# Substitutions in an antibody Fv against a Pseudomonas LprI-like protein

The target is a lysozyme inhibitor LprI-like N-terminal domain-containing protein from Pseudomonas.

Target sequence: MKVAMSGLLLLLGSTLVHAESAAFGSCMKAAQTTASMSECSQAELKREDARLNQAYKQAMASLEPAQQGKLRDAQRLWLKYRDANCALYYTLTGGTLDILNGGACTLDMTKARADELAGLPEH

Starting Fv, with the heavy chain (HC) and light chain (LC) each numbered sequentially: VH: QVQLVQSGAEVKKPGASVKVSCKASGYTFTDYYMHWVRQAPGQGLEWVGWINPFYEDTFYAQKFRGRVTMTRDTSISTAYMELSRLRSDDTAVYYCARDLYLSYPPFFAYWGRGTLVTVSS VL: QAVLTQPPSVSGAPGQRVTISCTGSSSNIGGGYLVHWYQQLPGTAPKLLIYGNDKRPSGVPDRFSGSKSGTSASLAITGLQAEDEADYYCQSYDPSLDSVVFGGGTQLTVL

Here is the predicted structure of the unmutated complex.
């Protein structure tokens, strides 16, 4: 089943919604097994994790030391929250789709946090 | 290819501290958590904790809290585990290990060769 | 004591099938947490053999398989070969301990 995971992304006046990368879309179109789909998600997560870390670095550079401490604390808590939240999905059914659902949870939360941090210097 | 190269064997007395290193290559060091797992002679595997090298955020198994400190130096792609107030039952091979990808719960596709730490009076 | 229980040893002849059990509790395997398996040859670091209950990483032969039911998991090795003689560990997660947990290990002897 070809489900365009980002195919329902709404472009209605919001710059906060990211389209899926071309690399992820192409990888998913070629994938035919749970294993190959998981590899596509892992590659996209690696790209989004890099974007998150860069957004964090840029946000930190835009802040005074006191606010840097607040962001550092918030980010460490968010990492723990993401991992705990997505752990549910990695084990939800006990079946082979769990790794896809957990991966999707992790990917989606990472994308959203990267967007949030990327917007921080603009405020 | 991913490689994790660990420091050499250590012999310590009770009460001392030991710091084991794990130099990573073949991937971007800050993109993955580094885990530490130990194995006492003739015994099973025991998880010690992890470090996220980008943020230097850590999490330690309950048994080791207060005695273990994990750090890293990103300029040389190296993770460290320091265990203090050593006891004879800390004698073990200490492995660094990397997750296959960013997953929860983690599982370890890449392992260092281990560092034997012997604690004896 | 190890949180996950494995038999201390199993044995089999070449070509036969062996299974290695991994028994947990409602707080770990029974709570839906995935099971992973490692092979450790003498004098070497562990090697990932099975992840996510039943998935094989690239390079692991299909004669190794994993399964999970209830609070237990099983590693099956078919077509047993001499090089399969090793220690085998299961791994899961226990949120009540905030910890990765391992089985105590099983020594496989090939007769």

All structures and binding changes are computed rather than measured, with each outcome reflecting how a structure prediction model rates the variant's interface.

## The heavy-chain loops

In trial 1, HC F54L in CDR-H2 scores below the starting design, which serves as the reference until a variant outranks it. Leucine keeps the position hydrophobic but gives up the aromatic ring. Neither Fv is placed reliably on the target, so contacts cannot explain the drop.

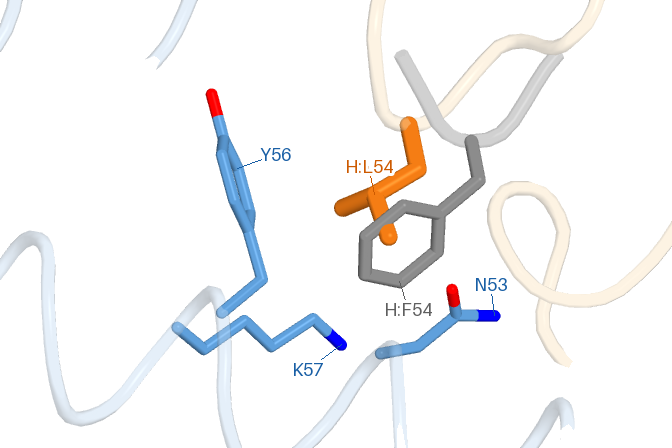
HC F54L with target Asn53, Tyr56 and Lys57, showing the old side chain in gray, the new one in orange and the target residues in blue. Here and below, any dashes link polar atoms that lie close in one sampled model; some don't hold up in repeat predictions, and the text doesn't count them.

Trial 2 combines HC Y32F in CDR-H1 with HC Y104W in CDR-H3, and the pair is predicted to weaken binding. One substitution removes a hydroxyl, while the other replaces a phenol with a larger indole. The binding mode remains uncertain and their effects cannot be separated. Neither is kept.

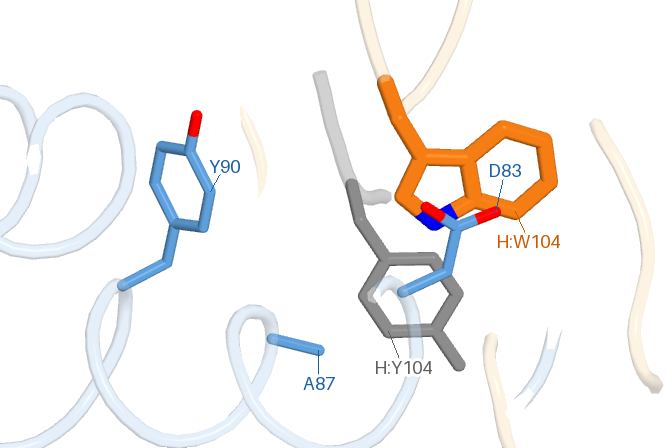
HC Y104W with target Asp83, Ala87 and Tyr90.

HC S103A in CDR-H3, trial 3, ranks about level with the reference. The alanine only grazes target Gln42, and the starting model is too uncertain to show what the serine does. Its hydroxyl appears to matter little in this background, and the reference is unchanged.

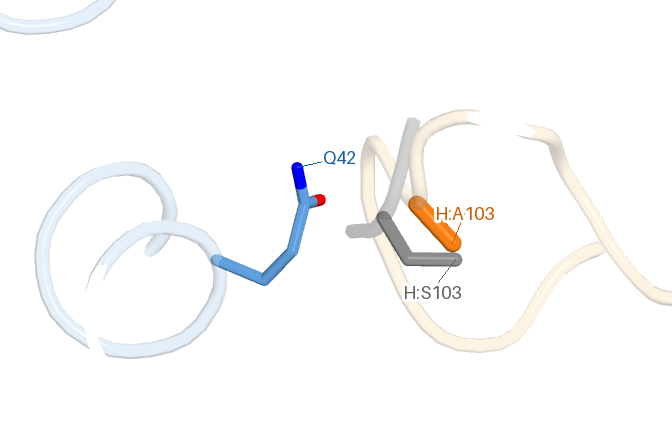
HC S103A beside target Gln42, with the old binder superimposed on the new pose.

With HC F54R and HC F59D, both in CDR-H2, trial 4 is expected to give a weaker binder. Two aromatic side chains become charged ones, which are generally costly to bury without a partner. No dependable pose is available to confirm that explanation or to single out either substitution, and both are dropped.

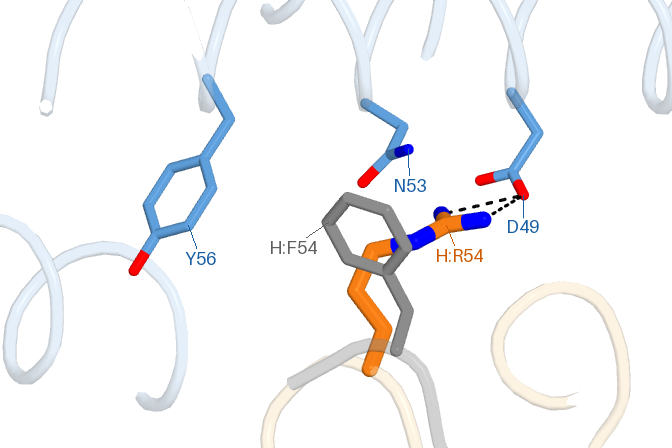
HC F54R with target Asp49, Asn53 and Tyr56.

Trial 5 introduces HC Y104F in CDR-H3 and scores far above the reference. Where the starting design has no well-defined binding mode, HC Phe104 now rests against Ala87 and Tyr90 on a target helix. The two side chains differ only by a hydroxyl, so this patch probably favors a ring with a nonpolar tip, which can be buried without stripping water from a polar group. Tryptophan may be too large here, although trial 2 does not test it alone. The variant becomes the reference.

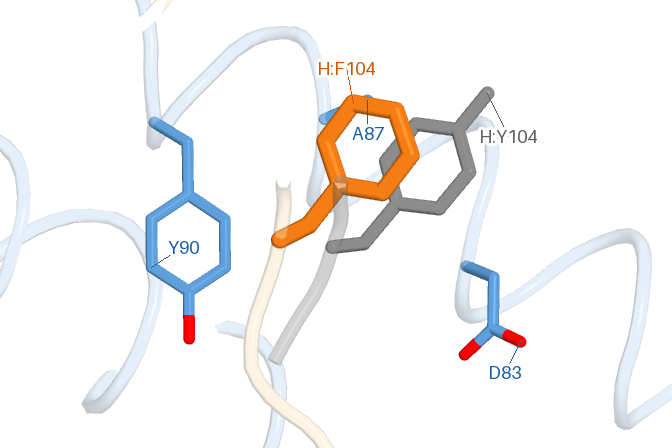
HC Y104F with target Asp83, Ala87 and Tyr90.

## The light-chain loops and CDR-H1

LC K55L in CDR-L2, trial 6, is predicted to strengthen binding. The lysine lies against target Thr34, Ala35 and Ile99, and leucine keeps these contacts while adding target Thr96. These helical residues offer methyl groups but no negative charge, so a branched hydrocarbon plausibly suits them better than a flexible, charged side chain. The substitution is carried forward alongside HC Y104F.

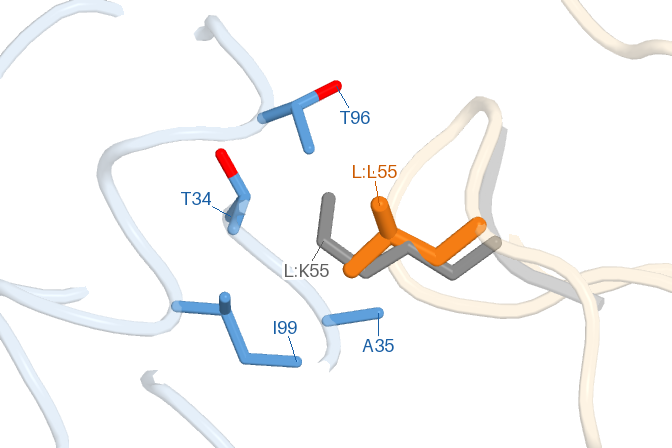
LC K55L among target Thr34, Ala35, Thr96 and Ile99.

In trial 7, HC Y33L in CDR-H1 is expected neither to help nor to hurt appreciably. The tyrosine makes only glancing contact with target Arg82 and Asp83, and leucine has no persistent contact with the target. Those marginal interactions seem to contribute little, and the reference retains HC Tyr33.

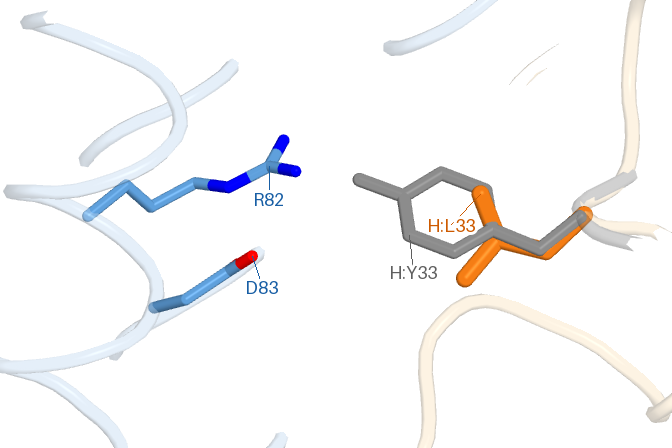
HC Y33L with target Arg82 and Asp83.

Trial 8, LC L55Y, ranks lower than the reference. Tyrosine still meets target Thr34, Ala35 and Thr96 but loses the leucine's contact with Ile99. Hydrogen bonds to target Thr96 from the LC Gly52 backbone and from LC Asp54 also disappear. The longer, more rigid side chain may shift CDR-L2 out of its close fit, at a cost to its neighbors as well as itself. LC Leu55 stays.

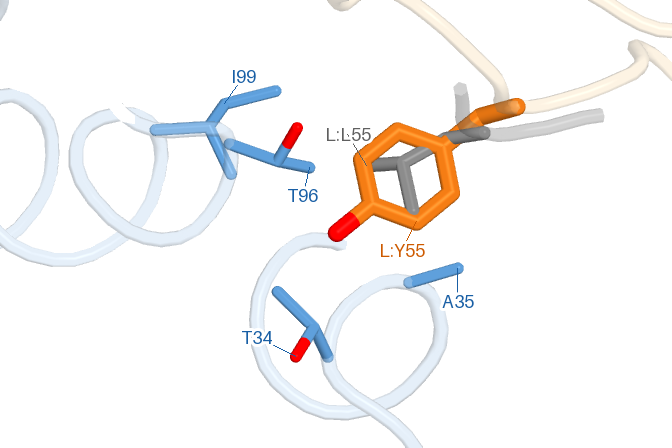
LC L55Y among target Thr34, Ala35, Thr96 and Ile99.

LC G32F in CDR-L1 scores about the same as the reference in trial 9. Glycine only brushes target Tyr90, Thr91, Gly94 and Asp98, whereas phenylalanine settles against Thr91, Thr93 and the loop residue Gly94. Meanwhile, LC Asp54 loses its packing against target Thr96. The gain in one loop may be offset by the loss in the other, and the substitution is not adopted.

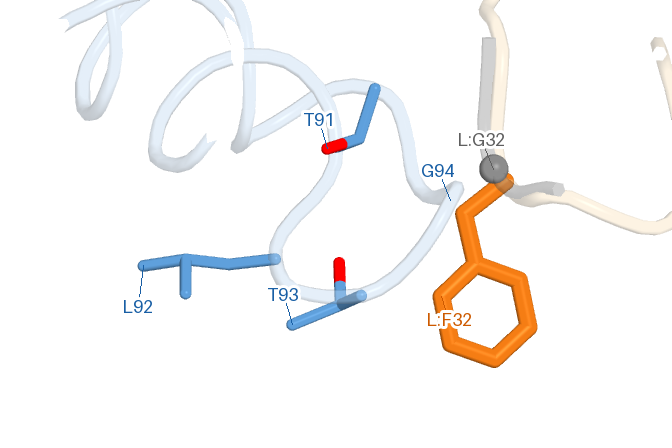
LC G32F with target Thr91, Leu92, Thr93 and Gly94.

## CDR-H3 and CDR-H2 against the target helices

Trial 10 makes HC S103L in CDR-H3, which is predicted to weaken binding greatly. In the current reference, HC Ser103 forms a hydrogen bond with target Gln42. Leucine loses that bond and lies against target Tyr90 and Ile99 instead, while HC Leu100 and HC Leu102 pick up contacts with target Gln42. This pattern suggests that the loop rearranges unfavorably around the larger side chain. Since alanine is roughly neutral in trial 3, bulk may matter more than the lost hydroxyl, though that trial uses a different background. Serine is retained.

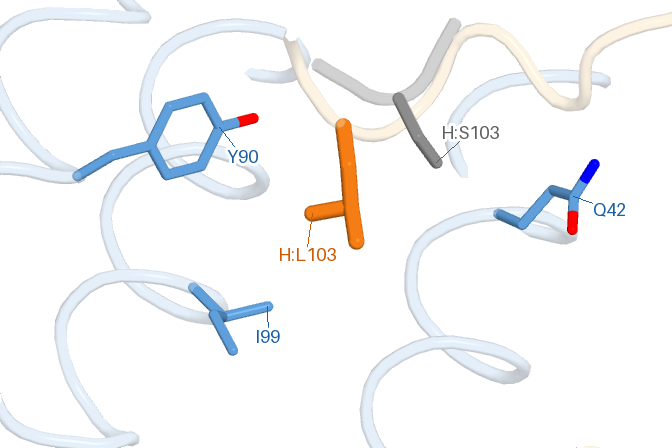
HC S103L with target Gln42, Tyr90 and Ile99.

HC D57W in CDR-H2, trial 11, is expected to hurt. The aspartate forms a salt bridge with target Lys80, which tryptophan exchanges for packing against target Arg72, Gln75, Arg76 and Leu79. Nearby, HC Tyr55 loses both its hydrogen bond to target Asn53 and its backbone hydrogen bond to target Arg76. The broader contact apparently does not repay the loss of these specific polar interactions, and HC Asp57 remains.

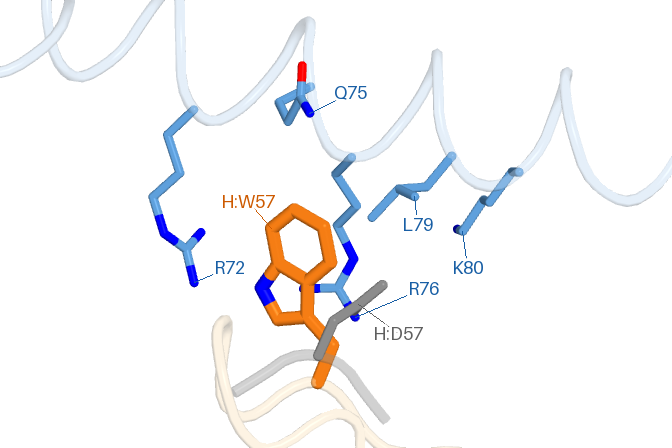
HC D57W with target Arg72, Gln75, Arg76, Leu79 and Lys80.

Trial 12 applies HC F54L to the reference carrying HC Y104F and LC K55L, and the variant ranks far lower. The phenylalanine spans Asn53, Tyr56 and Lys57 along one face of a target helix, while leucine reaches only Asn53. A broad, flat ring seems able to cover adjacent helical turns in a way that the smaller side chain cannot. The reference is unchanged.

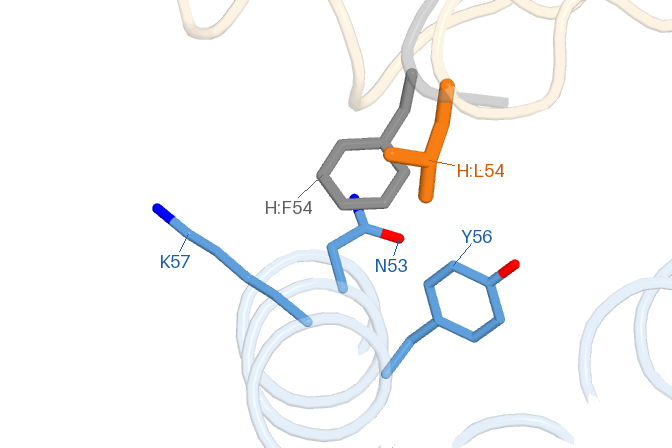
HC F54L with target Asn53, Tyr56 and Lys57.

In trial 13, HC Y101W and HC A109G, both in CDR-H3, together yield what is expected to be a stronger binder. HC Tyr101 makes a backbone hydrogen bond with target Gln42, lies against target Leu45 and Asp49, and also hydrogen-bonds to that aspartate. Tryptophan instead sits along target Ser38, Glu39 and Gln42. HC position 109 has no lasting target contact as either alanine or glycine, and elsewhere LC Asn53 gains a hydrogen bond to target Thr96.

The indole may fit its new stretch of helix well, the glycine may let the loop settle differently, or both may contribute. Neither substitution is tested alone, so the gain belongs to the pair, and both enter the reference.

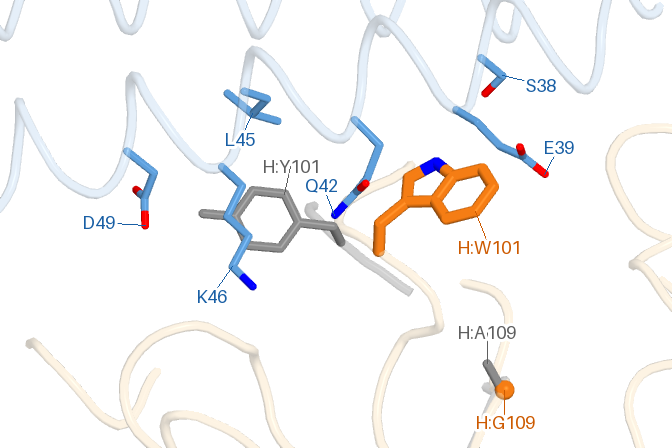
HC Y101W and HC A109G with target Ser38, Glu39, Gln42, Leu45, Lys46 and Asp49.

Made on this updated reference in trial 14, HC F54L scores far below it. Leucine again keeps contact with target Asn53 and loses target Tyr56 and Lys57. A new hydrogen bond between HC Asp31 and target Asn53 does not make up the difference. The preference for the ring thus survives the changes in CDR-H3, and HC Phe54 is kept.

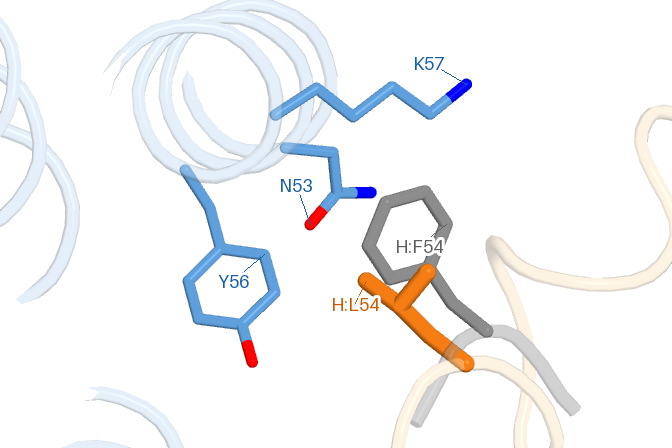
HC F54L beside target Asn53, Tyr56 and Lys57.

## The complete interface

The best design overall is that of trial 13, which carries HC Y101W, HC Y104F, HC A109G and LC K55L. It ranks far higher than the starting design, and its interface is predicted with confidence.

Final sequences: VH: QVQLVQSGAEVKKPGASVKVSCKASGYTFTDYYMHWVRQAPGQGLEWVGWINPFYEDTFYAQKFRGRVTMTRDTSISTAYMELSRLRSDDTAVYYCARDLWLSFPPFFGYWGRGTLVTVSS VL: QAVLTQPPSVSGAPGQRVTISCTGSSSNIGGGYLVHWYQQLPGTAPKLLIYGNDLRPSGVPDRFSGSKSGTSASLAITGLQAEDEADYYCQSYDPSLDSVVFGGGTQLTVL

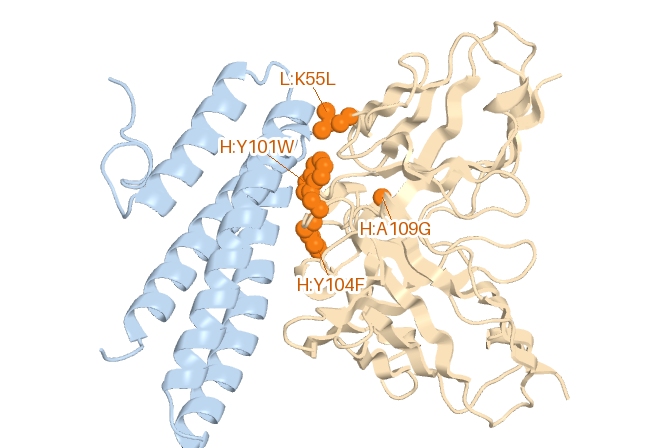
The whole final complex, with the target in pale blue, the binder in pale orange and the side chains that differ from the start as orange spheres.

The predictions favor a binder that lays aromatic heavy-chain residues along the target helices. The clearest preferences are phenylalanine at HC 104, against target Ala87 and Tyr90, and phenylalanine at HC 54, across target Asn53, Tyr56 and Lys57. Beside the latter, HC Tyr55 combines packing with hydrogen bonds to target Asn53, Gln75 and Arg76, and an aspartate at HC 57 pairs with target Lys80. In CDR-H3, tryptophan at HC 101 is favored together with glycine at HC 109, and HC 103 is best kept small. HC Leu102 and HC Phe107 add hydrophobic contacts with target Leu45 and Ile99, respectively, though neither is varied.

On the light chain, the predictions favor a medium-sized aliphatic residue at LC 55, where leucine joins LC Leu34 and LC Tyr51 around target Ile99. The modelled interface also holds target Thr96 through hydrogen bonds from the LC Gly52 backbone, LC Asn53 and LC Asp54.

The choices to avoid are leucine at HC 54, tyrosine at HC 104, lysine or tyrosine at LC 55, and bulky replacements such as leucine at HC 103 or tryptophan at HC 57. Across these predictions, a larger side chain that touches more of the target is not enough by itself, especially when neighboring residues lose their own interactions.